Swapping side chains on a minibinder for a Pseudomonas DUF1214 protein

The target is a DUF1214 domain-containing protein from an unclassified Pseudomonas.

Target sequence: MAWRYIYANDPVEAVYPMALHDAQGQLLDGSNTYRLHFAAGQLPPVDAFWSLTLYDGKTQLLVANPLSRYALGDRSPDLHYDTDGGLTLTLAKTAPTQTPQSNWLPTPEGPFNLLLRLYLPQQWALDGSYQLPTIEAVNGEG

Starting binder sequence: MKSKMSKEEIYLLILFHIFEFMAQLSKLAYYIKDPEDYEREFEIYMEHALEILQQILEALEESQ

Folding the sequences together gives this model.
Amino acid sequence: MAWRYIYANDPVEAVYPMALHDAQGQLLDGSNTYRLHFAAGQLPPVDAFWSLTLYDGKTQLLVANPLSRYALGDRSPDLHYDTDGGLTLTLAKTAPTQTPQSNWLPTPEGPFNLLLRLYLPQQWALDGSYQLPTIEAVNGEG
Amino acid sequence: MKSKMSKEEIYLLILFHIFEFMAQLSKLAYYIKDPEDYEREFEIYMEHALEILQQILEALEESQ
């Protein structure tokens, strides 16, 4: 539900799932903080690498931020993986205090979208077997 | 020991990156009219594009 695929030229070389909504069907917006979670064994199956890029939803441009961090992926330094091998990223407009900053991808104040790029995707990313990550808004105070 | 990526796959990956960078430059030209703002955003996009190119080159080295 949260993701839709964008095909470049030939999906064997690269596929670009895009997210505009969270797991509850609400538009992604920097007024919320989100946890994007790859389950254990469900990191993007690629022969080259994967990268998650964040774009401002109003301008469609990259989001300037103090870290100059526009994307996170399996080649990003110092990512903290879950003990079971999964991976959780924090999408927030301000630096998190309860989760590793190395896993933080800054959002704008308003709407944003995500583009997950899989470079040289393996077959099960192409045949519908791959489970894309979940995106959950995290409101610690109701 | 065989490479996981063929030279054709590497060439296509670099080509995809070039096309994507060109598409992002077109997006900048469409949305940004002030030359100083354009230069600032171009530098951001160039930084991002160079980072991805570096990752492509690292993946190539590891596939040997």

Every structure and outcome here is a computed prediction, and none has been checked by experiment.

The binder's Glu58, in helix 2, forms a salt bridge with the target's Arg75. Does p.Glu58His improve binding? No, it is predicted to make binding worse, and the starting design remains the running best. The variant cannot be placed reliably on the target, so its contacts are unknown. Histidine is mostly uncharged, and probably cannot replace a carboxylate as a partner for arginine.

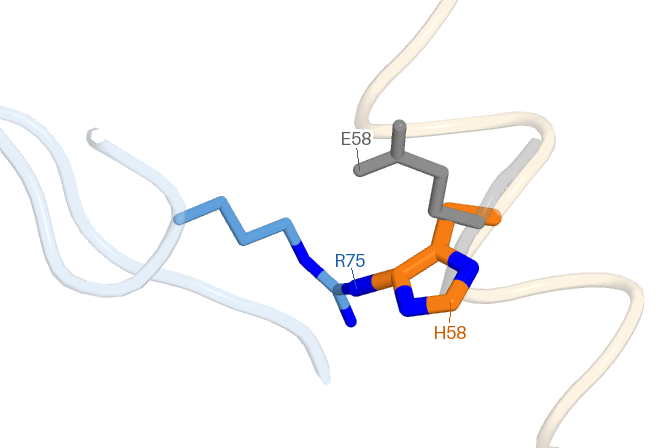
The p.Glu58His swap beside the target's Arg75, with the old side chain in gray, the new one in orange and target residues in blue. In every panel, a dashed line is a polar contact in that particular model; the text goes by what most predictions agree on, which may be fewer bonds.

Ser3, in the binder's opening loop, has no steady contact with the target. Is p.Ser3Arg likely to strengthen binding? Yes, the prediction is stronger binding, and this becomes the running best. Arg3 forms a salt bridge with the target's Asp47, which the binder's Lys2 now touches too. A long, positive side chain seems to reach a charge that serine leaves unused.

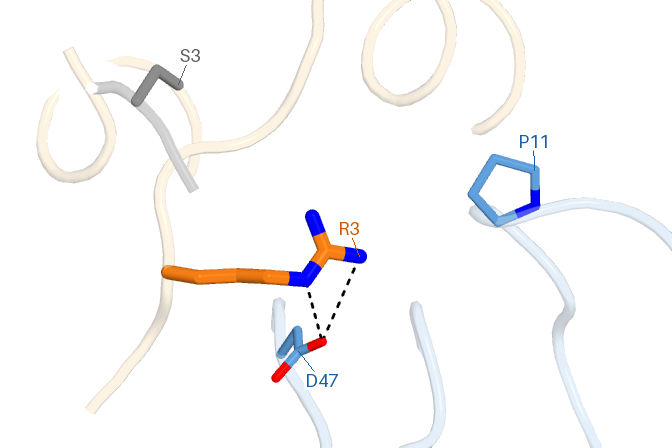
The p.Ser3Arg swap with the target's Pro11 and Asp47, the old binder laid onto the new pose.

The binder's Glu9, in helix 1, rests against the target's Leu120. In helix 2, Ile44 touches the target's Leu62, Ala64 and Tyr70, and Glu47 hydrogen-bonds to that tyrosine. How would you rate p.Glu9Val, p.Ile44Thr and p.Glu47Met together? Harmful, by prediction, so all are dropped. Val9 keeps Leu120 and adds the target's Glu13, but Thr44 keeps only Tyr70, and Met47 has no lasting partner. The losses around Tyr70 may be responsible, though no single swap can be blamed.

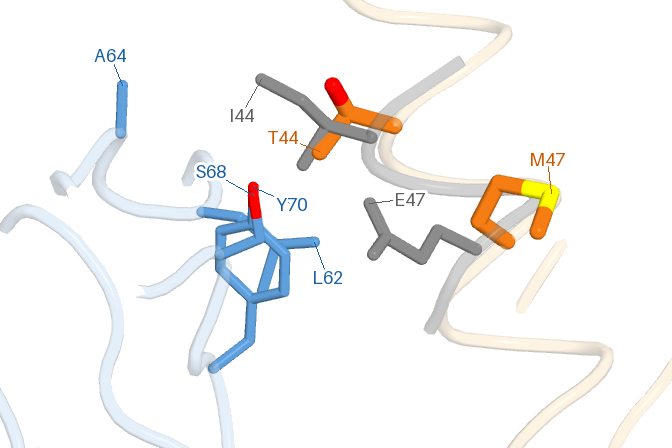
The p.Ile44Thr and p.Glu47Met swaps with the target's Leu62, Ala64, Ser68 and Tyr70.

Consider the binder's Ile44 alone, still nestled against the target's Leu62, Ala64 and Tyr70. Is p.Ile44Phe expected to enhance or reduce affinity? It is expected to reduce it, and isoleucine stays. No dependable arrangement of the complex emerges. Both residues are hydrophobic, so the difficulty may be shape, with a broad ring fitting poorly where a compact branched chain sits.

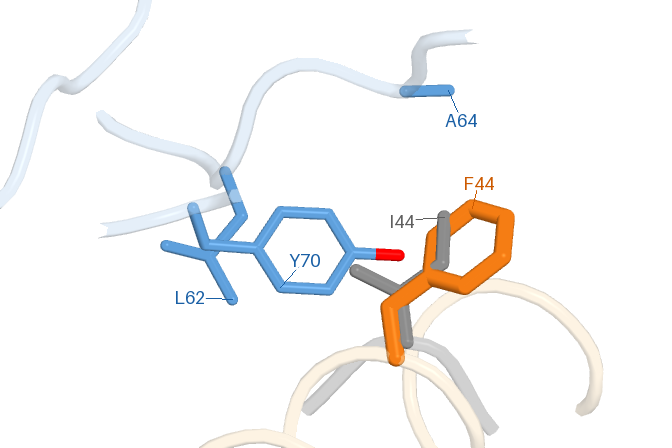
The p.Ile44Phe swap with the target's Leu62, Ala64 and Tyr70.

Farther along helix 2, the binder's Ile56 lies against the target's Phe49. Would you estimate that p.Ile56Gln improves, impairs or maintains binding? It is predicted to impair binding greatly, and is discarded. The variant's position on the target is uncertain, but a polar amide would plausibly be a poor cover for the phenylalanine ring.

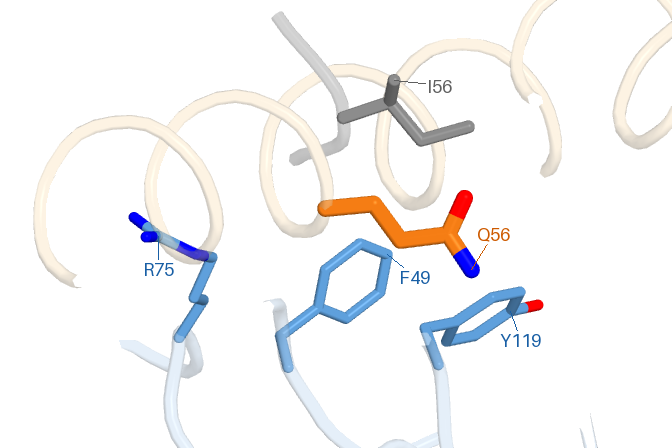
The p.Ile56Gln swap with the target's Phe49, Arg75 and Tyr119, the variant laid onto the earlier design's pose.

The binder's Glu41, in helix 2, only grazes the target's Leu61 and Leu62. Does p.Glu41Trp make the binder stickier? No, it is modelled as about equally sticky, and is not kept. Trp41 settles against the target's Leu62 and Ala64, but the binder's Ile44 loses those same residues. Amid smaller shifts elsewhere, the ring seems mainly to take over surface that was already covered.

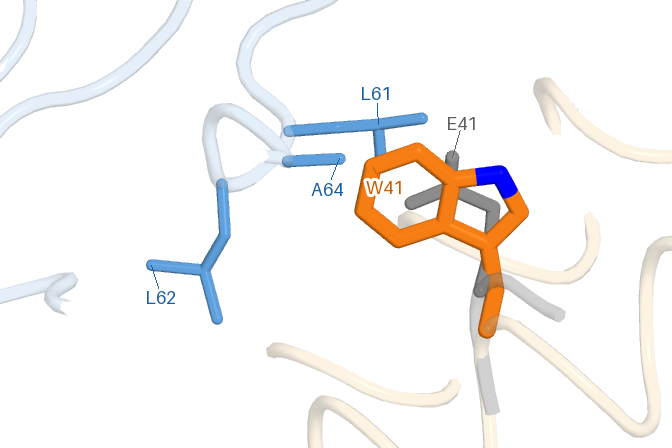
The p.Glu41Trp swap with the target's Leu61, Leu62 and Ala64.

Phe19, in the binder's helix 1, has no regular partner on the target. Does p.Phe19Tyr improve binding? No, the prediction is roughly neutral, and phenylalanine stays. Tyr19 finds no partner either, so the added hydroxyl apparently has nothing to offer the interface.

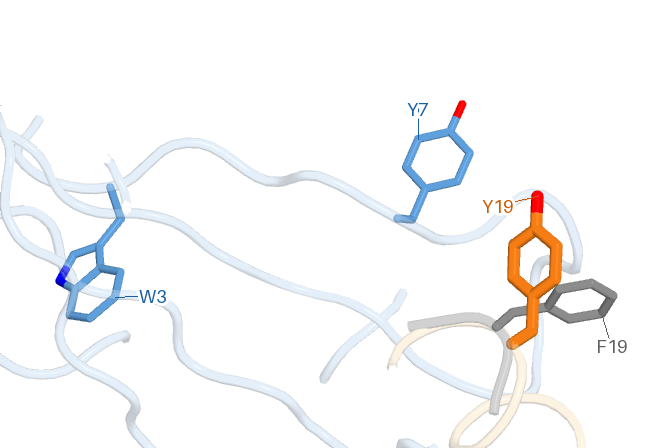
The p.Phe19Tyr swap with the target's Trp3 and Tyr7.

The binder's Gln55, in helix 2, touches the target's Phe49 and Arg75. Is p.Gln55Ile likely to strengthen binding? No, it is predicted to weaken it, and is dropped. There is no trustworthy pose to inspect. Glutamine may suit this spot because it is flexible and polar-tipped, able to lie between a ring and a charge as isoleucine cannot.

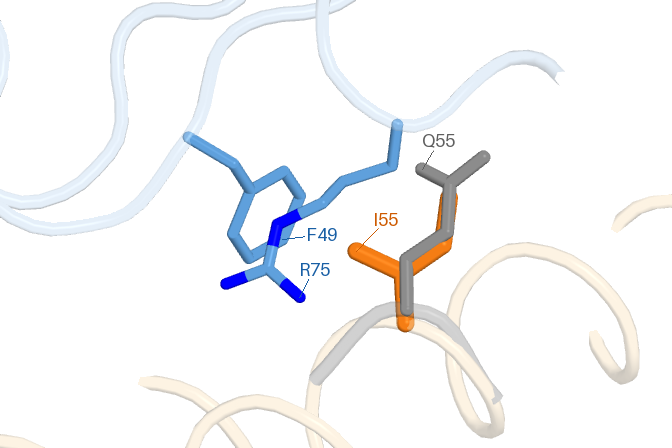
The p.Gln55Ile swap with the target's Phe49 and Arg75.

In the running best, Gln24 of binder helix 1 just brushes the target's Tyr55. How would you rate p.Gln24Trp? Neutral, by prediction, so glutamine stays. Trp24 lies against the target's Gln60 and Leu61, while the binder's Lys27 loses both, including a hydrogen bond to the Gln60 backbone. Gain and loss probably cancel.

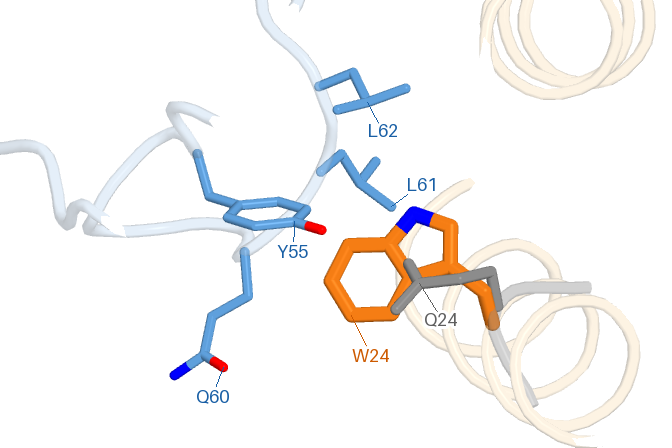
The p.Gln24Trp swap with the target's Tyr55, Gln60, Leu61 and Leu62.

Ala49, in the binder's helix 2, makes no consistent contact with the target. Is p.Ala49Tyr expected to enhance or reduce affinity? It is expected to do neither, and is left behind. Tyr49 also stays clear of the target, which probably explains why the bulk is tolerated. A new contact between the binder's Tyr31 and the target's Thr59 brings no evident gain.

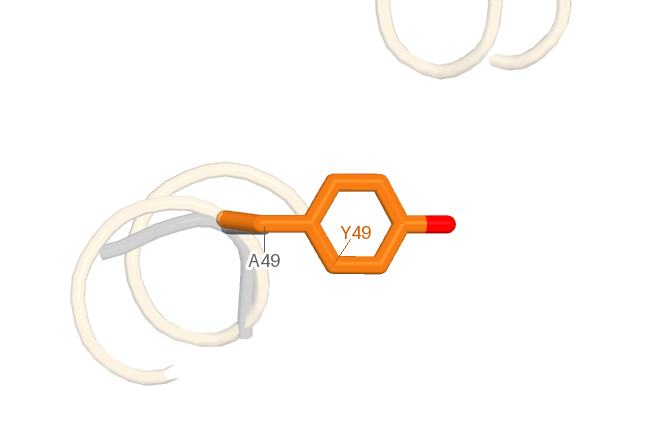
The p.Ala49Tyr swap, with no target residue close enough to be drawn.

The binder's Leu13, in helix 1, presses against the target's Tyr119 and Leu120. Does p.Leu13Ala improve, impair or maintain binding? The computed result is impaired binding, so leucine stays. Ala13 holds neither contact, presumably because a lone methyl group is too short to reach this hydrophobic patch.

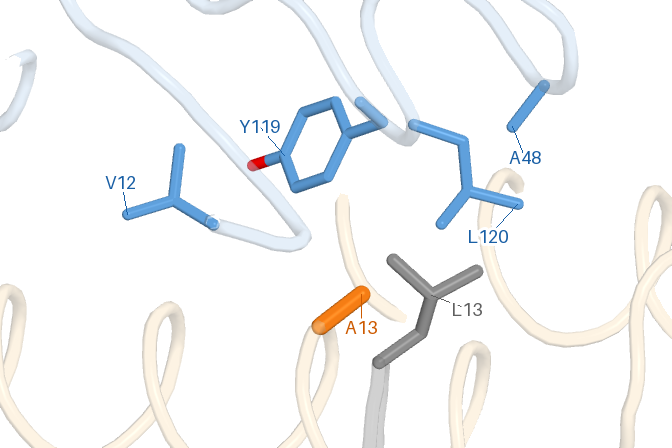
The p.Leu13Ala swap with the target's Val12, Ala48, Tyr119 and Leu120.

Leu60, late in the binder's helix 2, has no steady hold on the target. Does p.Leu60Tyr make the binder stickier? Yes, it is predicted to be far stickier, and becomes the running best, with Arg3 carried along. Yet Tyr60 has no steady target contact either. Elsewhere, the binder's Met5, Leu13 and Tyr31 gain the target's Ala48, Glu13 and Thr59 respectively, while other contacts go, including the hydrogen bond from binder Glu47 to target Tyr70. The helices may sit differently, but the contacts do not explain so large a gain.

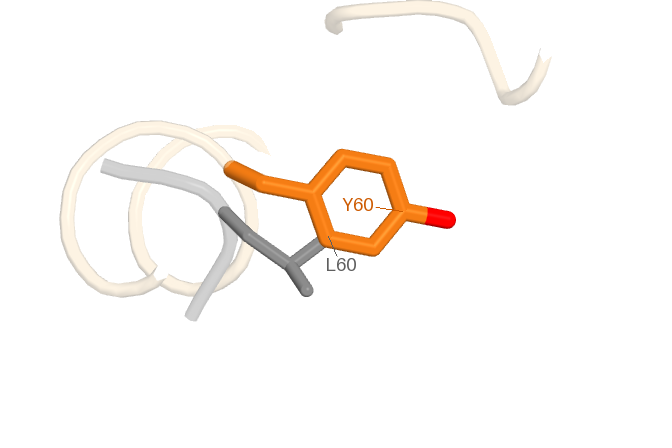
The p.Leu60Tyr swap, which has no target residue near enough to show.

The binder's Arg3 still forms its salt bridge with the target's Asp47. Does p.Arg3Ile improve binding? No, predicted binding is far worse, and arginine stays. Ile3 still touches Asp47 but cannot pair with its charge, which suggests that contact alone is not enough.

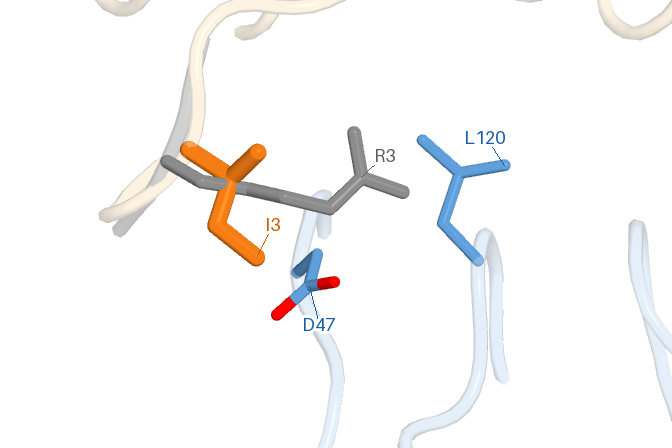
The p.Arg3Ile swap with the target's Asp47 and Leu120.

Near the end of helix 2, the binder's Glu62 makes another salt bridge to the target's Arg75. Is p.Glu62Trp likely to strengthen binding? No, the prediction is weaker binding, and the swap is dropped. Trp62 finds no stable contact, and the binder's Ile32 loses the target's Leu61. As at binder position 58, removing an acid from beside Arg75 is the likely cost.

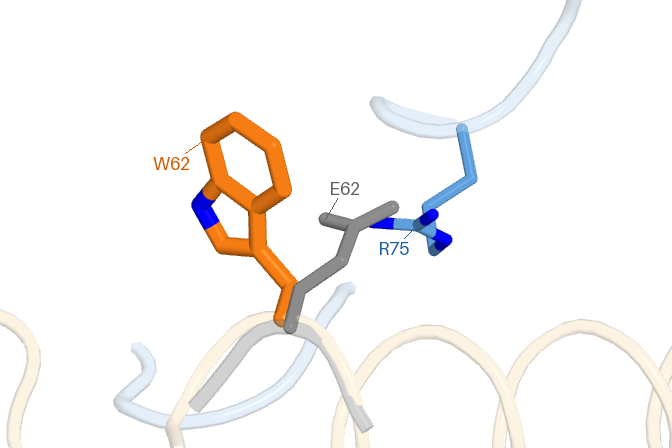
The p.Glu62Trp swap with the target's Arg75.

Return to the binder's Arg3, paired with the target's Asp47. How would you rate p.Arg3Gln, which keeps a long, polar side chain? Very harmful, by prediction, so arginine remains. Gln3 touches Asp47 without a salt bridge. Serine, isoleucine and glutamine all fare worse than arginine here, pointing to positive charge as what counts.

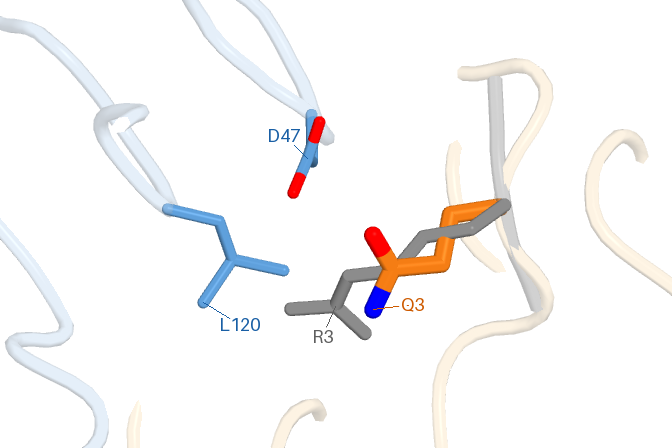
The p.Arg3Gln swap with the target's Asp47 and Leu120.

In the binder's opening loop, Lys2 touches the target's Asp47, hydrogen-bonds to its Ala48 backbone and forms a salt bridge with its Asp74. Phe16, in helix 1, skims the target's Glu13. Tyr45, in helix 2, lies against the target's Leu61 and Leu62 and hydrogen-bonds to the Leu62 backbone. Are p.Lys2Pro, p.Phe16Leu and p.Tyr45His together expected to enhance or reduce affinity? They are expected to enhance it, and all enter the running best.

Pro2 gives up the lysine's contacts, Leu16 meets the target's Ala8, and His45 preserves what tyrosine did. The binder's Gln24 takes over from Lys27 in hydrogen-bonding to the target's Gln60 backbone, Tyr31 bonds to the target's Lys58 backbone, and Ile44 regains the target's Ala64. A closer fit along this target loop may outweigh the losses, but no swap can be credited individually.

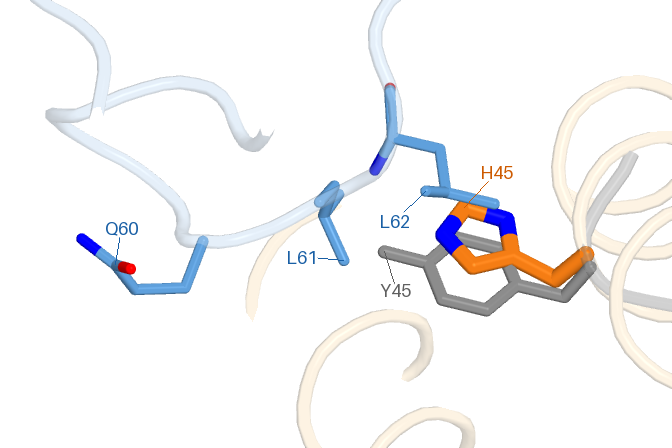
The p.Tyr45His swap with the target's Gln60, Leu61 and Leu62.

The binder's Leu12, in helix 1, rests against the target's Glu13. Does p.Leu12Arg improve, impair or maintain binding? It is predicted to maintain it, and leucine stays. Arg12 forms a salt bridge with that glutamate, while the binder's Ala59 loses the target's Phe49. The new charge pair may merely offset lost packing, so a salt bridge is no guarantee of gain.

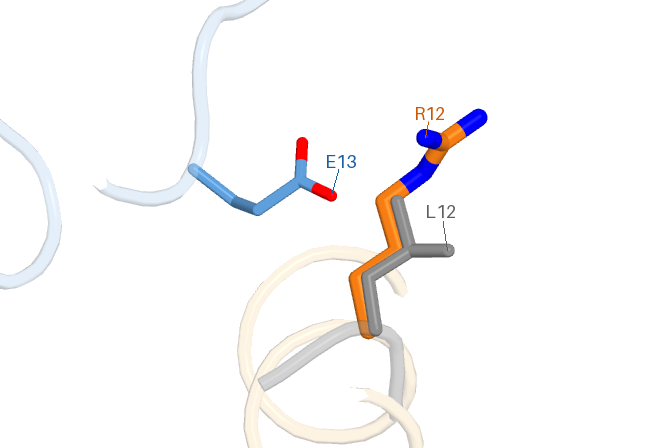
The p.Leu12Arg swap with the target's Glu13.

Lys27, in the binder's helix 1, leans on the target's Gln60. Does p.Lys27Arg make the binder stickier? No, it is modelled as about equally sticky, and is not kept. Arg27 only lightly meets the target's Thr59, Gln60 and Leu61, and the binder's Ile44 loses the target's Ala64. Neither positive side chain forms a salt bridge here, which may be why the choice matters little.

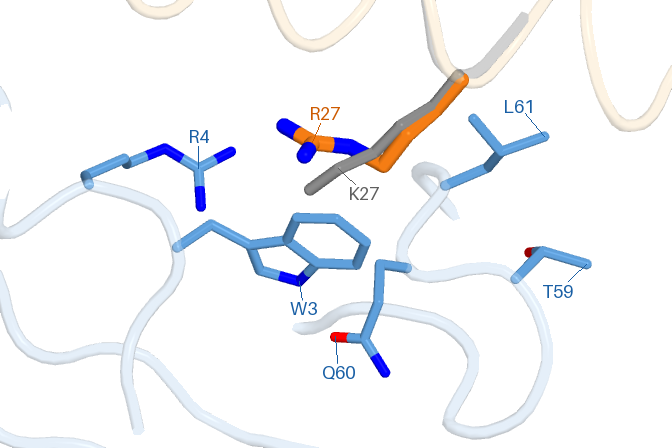
The p.Lys27Arg swap with the target's Trp3, Arg4, Thr59, Gln60 and Leu61.

The overall best therefore carries p.Lys2Pro, p.Ser3Arg, p.Phe16Leu, p.Tyr45His and p.Leu60Tyr. Its interface is modelled with confidence, and it is predicted to bind far better than the starting design.

Final binder sequence: MPRKMSKEEIYLLILLHIFEFMAQLSKLAYYIKDPEDYEREFEIHMEHALEILQQILEAYEESQ

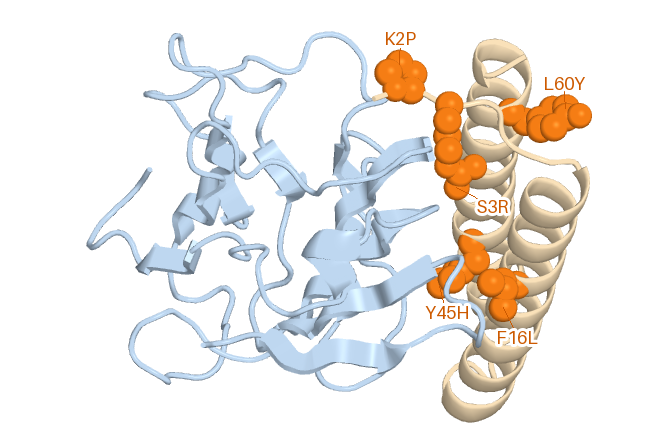
The whole final complex, with the target in pale blue, the binder in pale orange and the side chains that differ from the start as orange spheres.

So what does this target want from a binder? The predictions favor arginine at binder position 3, facing the target's Asp47, and glutamates at 58 and 62, facing its Arg75. They favor aliphatic side chains on the hydrophobic patches: Leu13 against the target's Tyr119 and Leu120, Ile44 against its Leu62, Ala64 and Tyr70, and Ile56 against its Phe49, with the polar Gln55 alongside. Tyrosine is strongly favored over leucine at binder position 60, for reasons that remain unclear.

The binder's Gln24, Tyr31 and His45 hydrogen-bond to the backbone of the target loop from Lys58 to Leu62, and its Glu20 engages the target's Tyr16 and Arg117, though the worth of these bonds is never isolated. The predictions argue against neutralizing the charges at binder positions 3, 58 and 62, trimming 13 to alanine, putting a ring at 44, or making 55 hydrophobic or 56 polar. They also show little reward for large rings at 24 or 41, which take contacts from the binder's own neighboring residues.